Designing a minibinder against an anti-sigma factor antagonist

The target is an anti-sigma factor antagonist from unclassified Acidobacteriota, possibly a single domain of it: MSLDIKSREERGVTVVVPRGRLTLDYGSRLHDEVKRVVEGGARRVLIDLSAVDYVDSHGLGQMVACQTTLRRHEGQLRFAGLNEKVHRLMEMTSIPRILQFDSDLPTGLSKLAGTA

The starting minibinder has 93 residues: SNEEEMEEIMLMQGRLLRIILKEVLEEAGEEDEDLVEKMLRFFRKAVRLVRRFERAGEPDEEDLKEIYRRAREALEDFFDAFLELEKRQRRRR

Predicted starting complex, target first:
């Protein structure tokens, strides 16, 4: 199993797309990518989880760290694209209490782009 | 089983809280001590409830559900304190 992370720009929003597994085995790669785009000026970030098929507690912790990074830079962070298994994990851990999830990528993108 | 799923979730929750708490402690100042102590209190409660769940052996289903419910309450109280802390820190930069 592997983890690959790519980013793109769309409508003024930086879309970060991890592919694979968000686990302890891959260190802080997600958070590192978010830090990189924020250092480059990104302030509206959407993390597309549609290609993520497993998340452990370390992966959840990275997602929270990404939120902290964006808040420190006066930015916004949203998540979208959860598969059913990962969505259930988010609900069972109450993560939506502290992170912003959207039902699909277009919805999250519109909310971030519309804040201009 | 249902009991195994509940235990797995509670363990995941505890690990998550520990990860968040570590980051908080690295960056918190003296002005944050009230909220940090609150988060520590809820974290310790969650850890005790996990241990109680593990030690239960073969308790009845209602006892396990109660422990699980209390652990979720502690998790959510921790998260509320965390949100308040981030709001306070953001105002200071």
């Amino acid at each position: 199993m592997s983890l690959d992370i790519k980013s793109r720009e769309e409508r003024g929003v930086t879309v970060v797309v991890p592919r694979g597994r968000l686990t302890l085995d891959y260190g802080s790669r997600l958070h590192d990518e978010v830090k990189r785009v924020v250092e480059g000026g990104a302030r509206r970030v959407l993390i597309d989880l549609s290609a993520v098929d497993y998340v452990d507690s370390h992966g959840l912790g990275q997602m929270v760290a990404c939120q902290t990074t964006l808040r420190r830079h006066e930015g916004q962070l949203r998540f979208a694209g959860l598969n059913e298994k990962v969505h259930r994990l988010m609900e069972m851990t109450s993560i939506p209490r502290i992170l912003q999830f959207d039902s699909d990528l277009p919805t999250g993108l519109s909310k971030l782009a519309g804040t201009a | 089983s249902n009991e195994e799923e509940m235990e797995e979730i509670m363990l995941m929750q505890g690990r998550l809280l520990r990860i968040i708490l570590k980051e908080v402690l690295e960056e918190a100042g003296e002005e944050d001590e009230d909220l940090v102590e609150k988060m520590l209190r809820f974290f310790r409660k969650a850890v005790r409830l996990v241990r109680r769940f593990e030690r239960a052996g073969e308790p009845d289903e209602e006892d396990l559900k109660e422990i699980y419910r209390r652990a979720r309450e502690a998790l959510e109280d921790f998260f509320d304190a965390f949100l308040e802390l981030e709001k306070r820190q953001r105002r200071r930069r």

The site is mostly helical. One target stretch runs from D56 to R72, and another, from around L89 to I98, includes the loop residue S94. The binder meets them with its first and third helices. All structures here are computed, and each change in binding reflects a model's assessment of the interface, with nothing measured. Substitutions are always in the binder, and each mutant is made from and compared with the current lead, initially the starting design.

1. Binder E27 packs against target R72 and forms a salt bridge with it, while binder R69 has no steady target contact. Should we prioritize a mutant with E27L and R69E? Prediction: no, modelled binding falls sharply. L27 still touches target R72, but leucine cannot pair with its charge. The lost bridge is a plausible cause, though R69E may contribute.

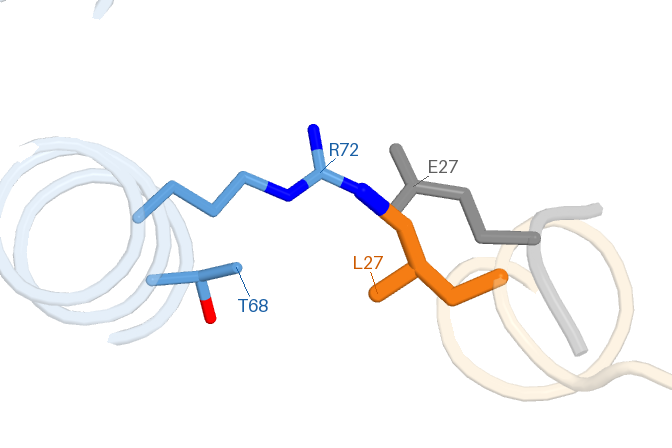
E27L beside target T68 and R72, with the old side chain gray, the new one orange and target residues blue. These views use one predicted model apiece and draw its polar contacts as dashes; the text counts only contacts that most of the models share.

2. Binder I9 rests on target M92, binder F82 lies against target V64 and I98, and binder Y68 makes no lasting contact. Which way does affinity move with I9L, Y68W and F82Y? Prediction: steeply downward. L9 keeps M92, but Y82 loses V64, and binder Q13 and E76 lose hydrogen bonds to the target. A hydroxyl may sit poorly in that nonpolar patch.

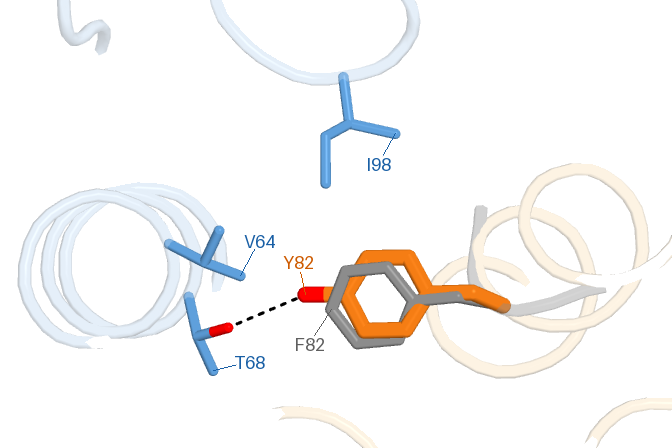
F82Y with target V64, T68 and I98.

3. Binder M12 touches target D56, S57 and L89, and binder I19 touches target S57 and H58. Binder E76 hydrogen-bonds to target S94 and forms a salt bridge with target R97. What are M12I, I19V and E76Y likely to do to binding? Prediction: diminish it greatly. No reliable bound structure emerges. Shorter nonpolar side chains and a missing charge could each be responsible.

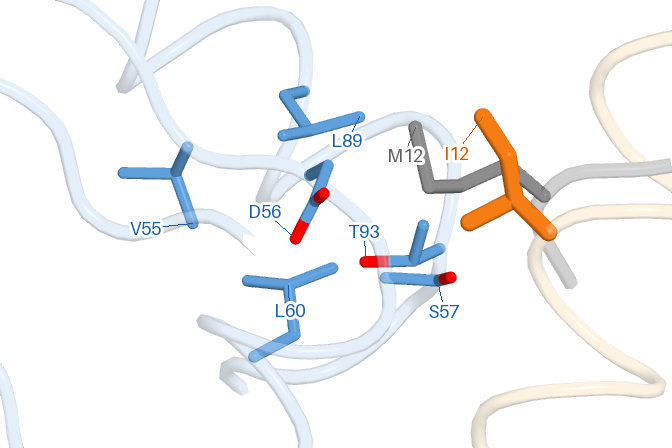
M12I with target D56, S57 and L89.

4. Binder Q13 hydrogen-bonds to the backbone of target M92, the residue binder I9 rests on, while binder Y68 has no regular partner. True or false: I9M, Q13H and Y68L together weaken binding? Prediction: true, and by a lot. The binder's placement becomes uncertain. Histidine may be unable to reproduce glutamine's bond, but that is only a guess.

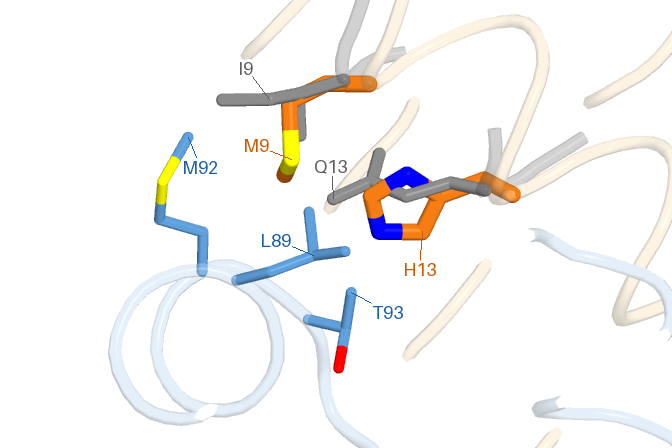
Q13H and I9M with target L89, M92 and T93.

5. Binder E86 hydrogen-bonds to target T68 and forms a salt bridge with target R71, whereas binder N2 has no stable contact. Should we worry that N2S and E86Q might harm binding? Prediction: yes, it worsens. Q86 keeps the hydrogen bond but loses the bridge, and binder R90 stops packing on R71. Removing an acid from between two arginines probably leaves their repulsion less well offset.

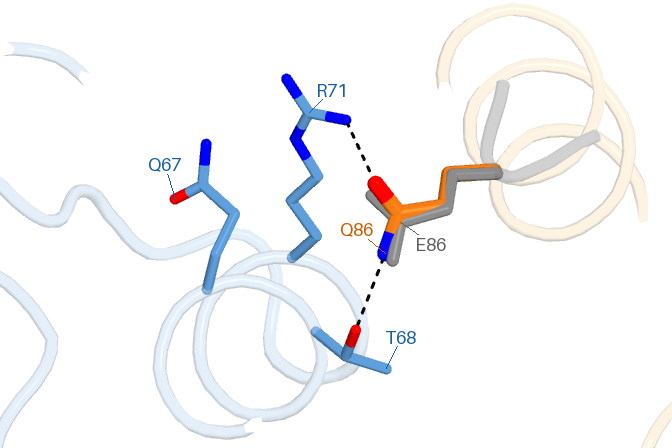
E86Q with target Q67, T68 and R71.

6. Binder L16 sits on target L60, and binder E76 engages target S94 and R97. Does a mutant with L16W and E76N deserve priority? Prediction: no, expected binding is far weaker. The model cannot place it with confidence. Tryptophan may be too bulky here, and asparagine has neither the charge nor the reach of glutamate.

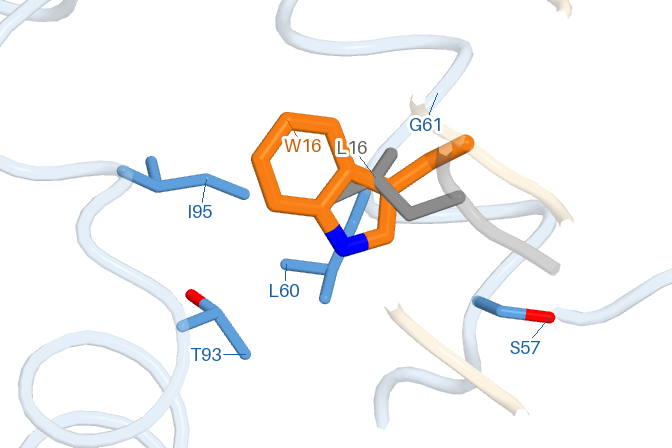
L16W with target L60, G61 and I95.

7. Binder I9 meets target M92, and binder M12 meets target D56, S57 and L89. Where does affinity go with I9L and M12D? Prediction: far downward, leaving no dependable model of the complex. Aspartate would bring a negative charge near both the acidic D56 and the nonpolar L89, making it the likelier culprit.

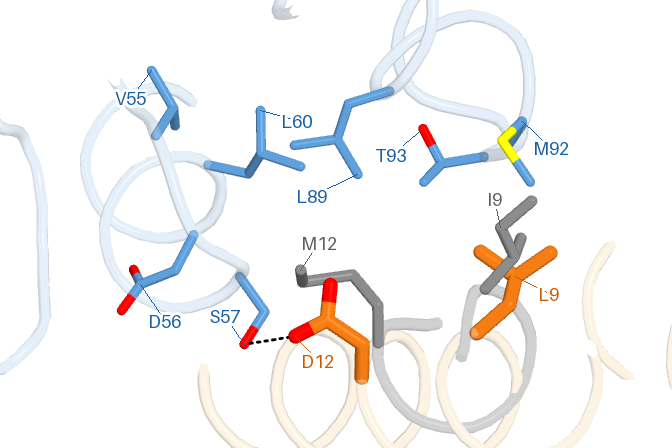
M12D and I9L with target D56, S57, L89 and M92.

8. Binder E23 only grazes target A65, while binder E27 pairs with target R72. What should E23A and E27D do to binding? Prediction: reduce it severely. The binding arrangement is left unresolved. Aspartate preserves the charge but is one carbon shorter, so it may fall short of R72. The effect of E23A cannot be separated out.

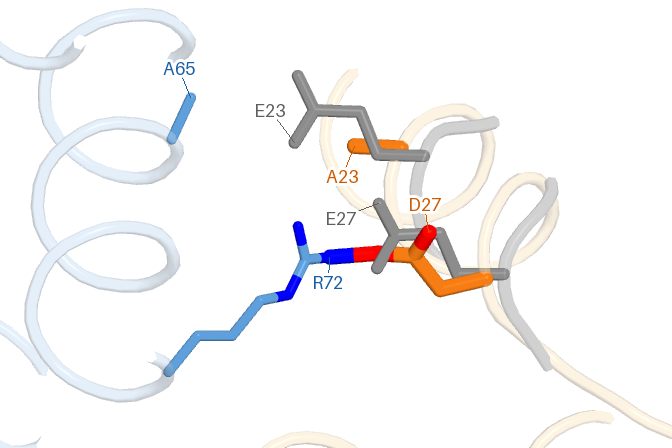
E27D and E23A with target A65 and R72.

9. Binder M12 contacts target D56, S57 and L89, binder L75 covers target T93, and binder E76 bonds with target S94 and R97. True or false: M12A, L75F and E76K make a weaker binder? Prediction: true, much weaker, with no trustworthy placement. Alanine would give up packing, phenylalanine might crowd T93, and lysine would face the like charge of R97.

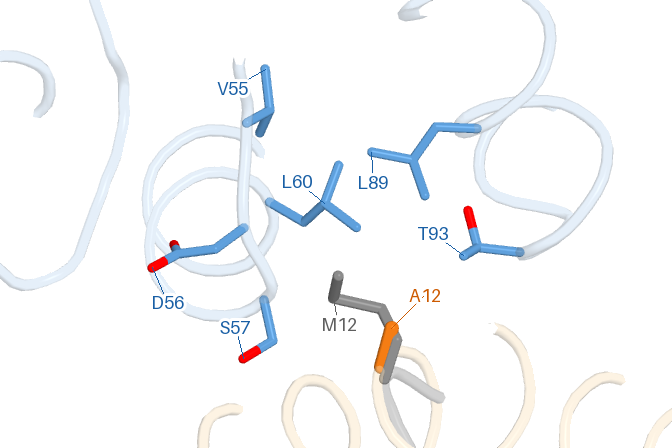
M12A laid onto the earlier design's pose, with target D56, S57 and L89.

10. Binder L83 leans on target I98, and binder E86 holds target T68 and R71. Are L83I and E86L cause for concern? Prediction: yes, binding deteriorates badly. Again there is no convincing bound structure. Leucine at 86 can make neither polar interaction, and isoleucine's different branching may fit I98 less well.

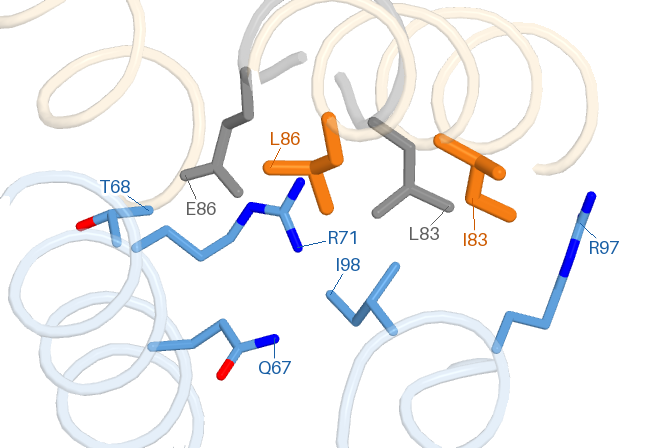
E86L and L83I with target T68, R71 and I98.

11. Binder E86 bonds with target T68 and R71, and binder R90 lies against that same arginine, positive beside positive. Should we prioritize E86Q with R90D? Prediction: yes, modelled binding rises, and this mutant becomes the current lead. D90 forms a salt bridge with R71, while Q86 packs on R71 and makes a backbone hydrogen bond with it. Since E86Q fared worse alongside N2S, the gain probably comes from turning repulsion into attraction at 90.

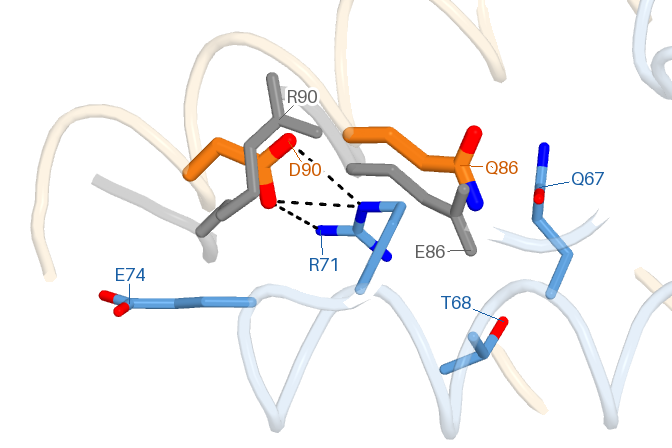
E86Q and R90D with target T68, R71 and E74.

12. In the current lead, binder I9 still touches target M92, and binder E76 still bonds with target S94 and R97. Which direction does affinity take with I9L and E76V? Prediction: downward. L9 retains M92, but V76 merely packs on R97, and binder R72 loses its hydrogen bonds to target E91 and S94. The glutamate may support a whole polar network that valine cannot.

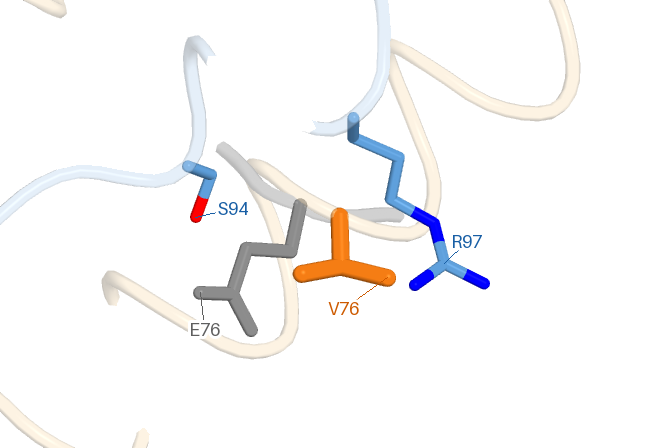
E76V with target S94 and R97.

13. Binder E23 just brushes target A65, while binder K22 and K45, the latter on the second helix, have no steady contacts. What are K22G, E23Q and K45R likely to do to binding? Prediction: enhance it, so all three are carried into the current lead. Q23 packs on A65 and hydrogen-bonds to the backbone of target G61, although binder Q13 stops packing on target T93. An amide can donate a hydrogen bond where a carboxylate cannot, which may explain the gain. G22 and R45 stay out of contact, and their share is unknown.

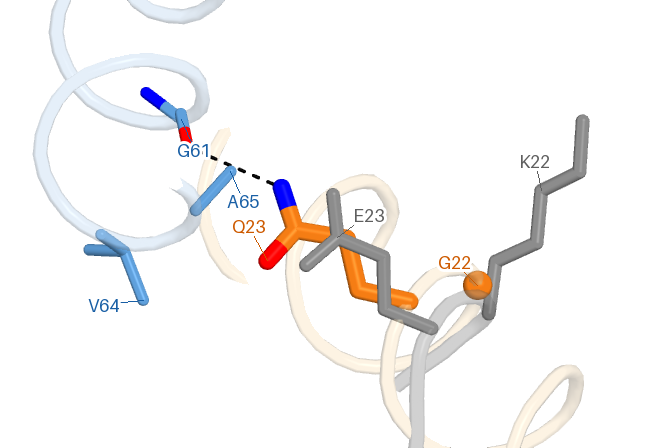
E23Q and K22G with target G61, V64 and A65.

14. Binder M12 now packs on target L89 and T93, binder I19 touches target S57, and binder E27 pairs with target R72. True or false: M12R, I19V and E27P weaken binding? Prediction: true, markedly. R12 keeps L89 and makes a backbone hydrogen bond with S57 but loses T93, and V19 shifts to target G61. P27 loses contact, and binder E76 loses its bridge to target R97. Two broken salt bridges, and proline's tendency to distort helices, could account for the drop.

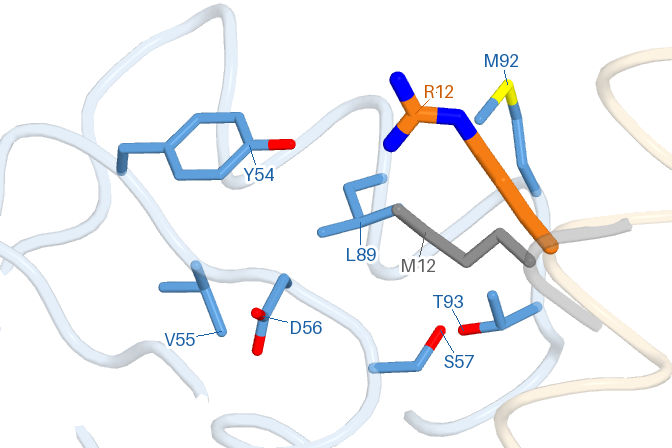
M12R with target S57, L89 and T93.

15. Binder R72 hydrogen-bonds to target S94 and the backbone of target E91, binder D80 pairs with target R97, and binder R93 rests against the like-charged target R72. Should R72Y, D80Q and R93Q worry us? Prediction: yes, binding worsens greatly. Y72 keeps only the S94 bond, Q80 trades the salt bridge for a hydrogen bond, and Q93 hardly reaches the target. Binder F79 also comes off R97. These losses seem to outweigh any relief from repulsion.

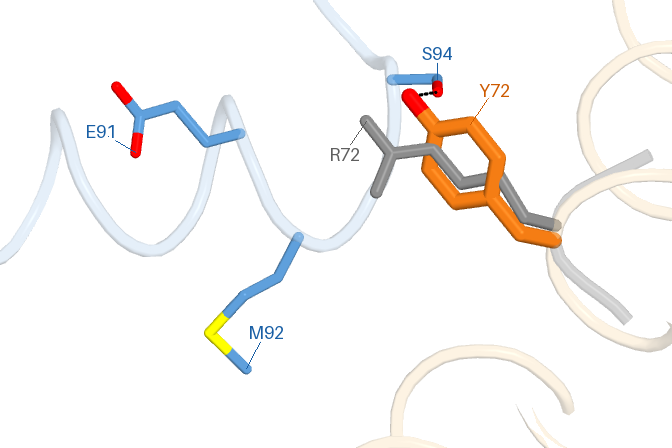
R72Y with target E91, M92 and S94.

16. Binder L16 touches target L60, binder E76 bonds with target S94 and R97, and binder R93 lies on target R72. Is a mutant with L16F, E76Y and R93Y worth prioritizing? Prediction: no, computed binding drops sharply. F16 spreads across target L60, G61, V64 and I95, but Y76 only packs on its partners, Y93 loses contact, and binder R72 lets go of S94. The extra packing apparently cannot make up for the lost interactions.

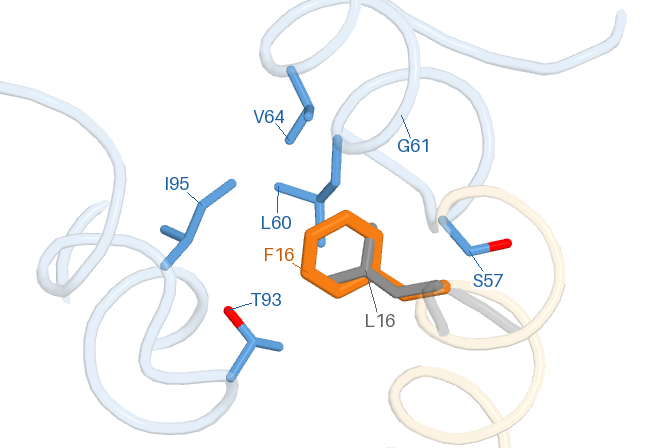
L16F with target L60, G61, V64 and I95.

The best design is mutant 13, which carries K22G, E23Q, K45R, E86Q and R90D. It has a confidently modelled interface and is predicted to bind far better than the starting design.

Its sequence: SNEEEMEEIMLMQGRLLRIILGQVLEEAGEEDEDLVEKMLRFFRRAVRLVRRFERAGEPDEEDLKEIYRRAREALEDFFDAFLELQKRQDRRR

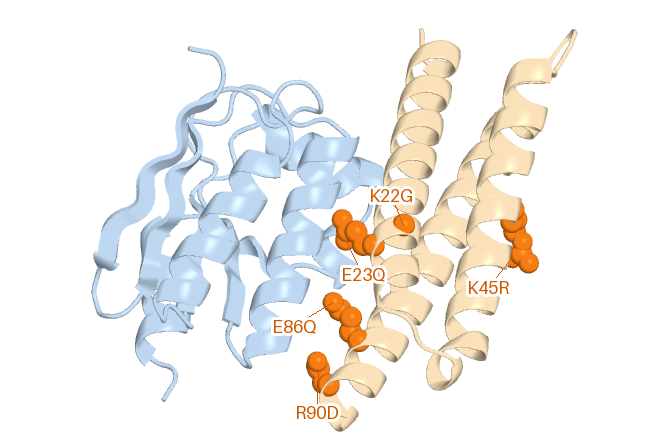
The final complex, with the target pale blue, the binder pale orange and side chains that differ from the start as orange spheres.

What does this target want? Every mutant combines substitutions, so lessons about single positions are inferences. The predictions favor acids facing the target's arginines: binder E27 for target R72, E76 and D80 for R97, and D90 for R71, with Q86 alongside. They also favor hydrogen-bond donors aimed at the target backbone, with binder Q13, Q23 and R72 reaching M92, G61 and E91 respectively. Nonpolar packing comes from binder I9, M12, L16, I19 and I20 on the first helix and L75, F79, F82 and L83 on the third, covering target residues such as L60, V64, M92 and I98.

The predictions disfavor shortening or neutralizing E27, replacing E76, charging or shortening M12, placing aromatic rings at 16, adding a hydroxyl at 82, and leaving target R71 without an acidic partner.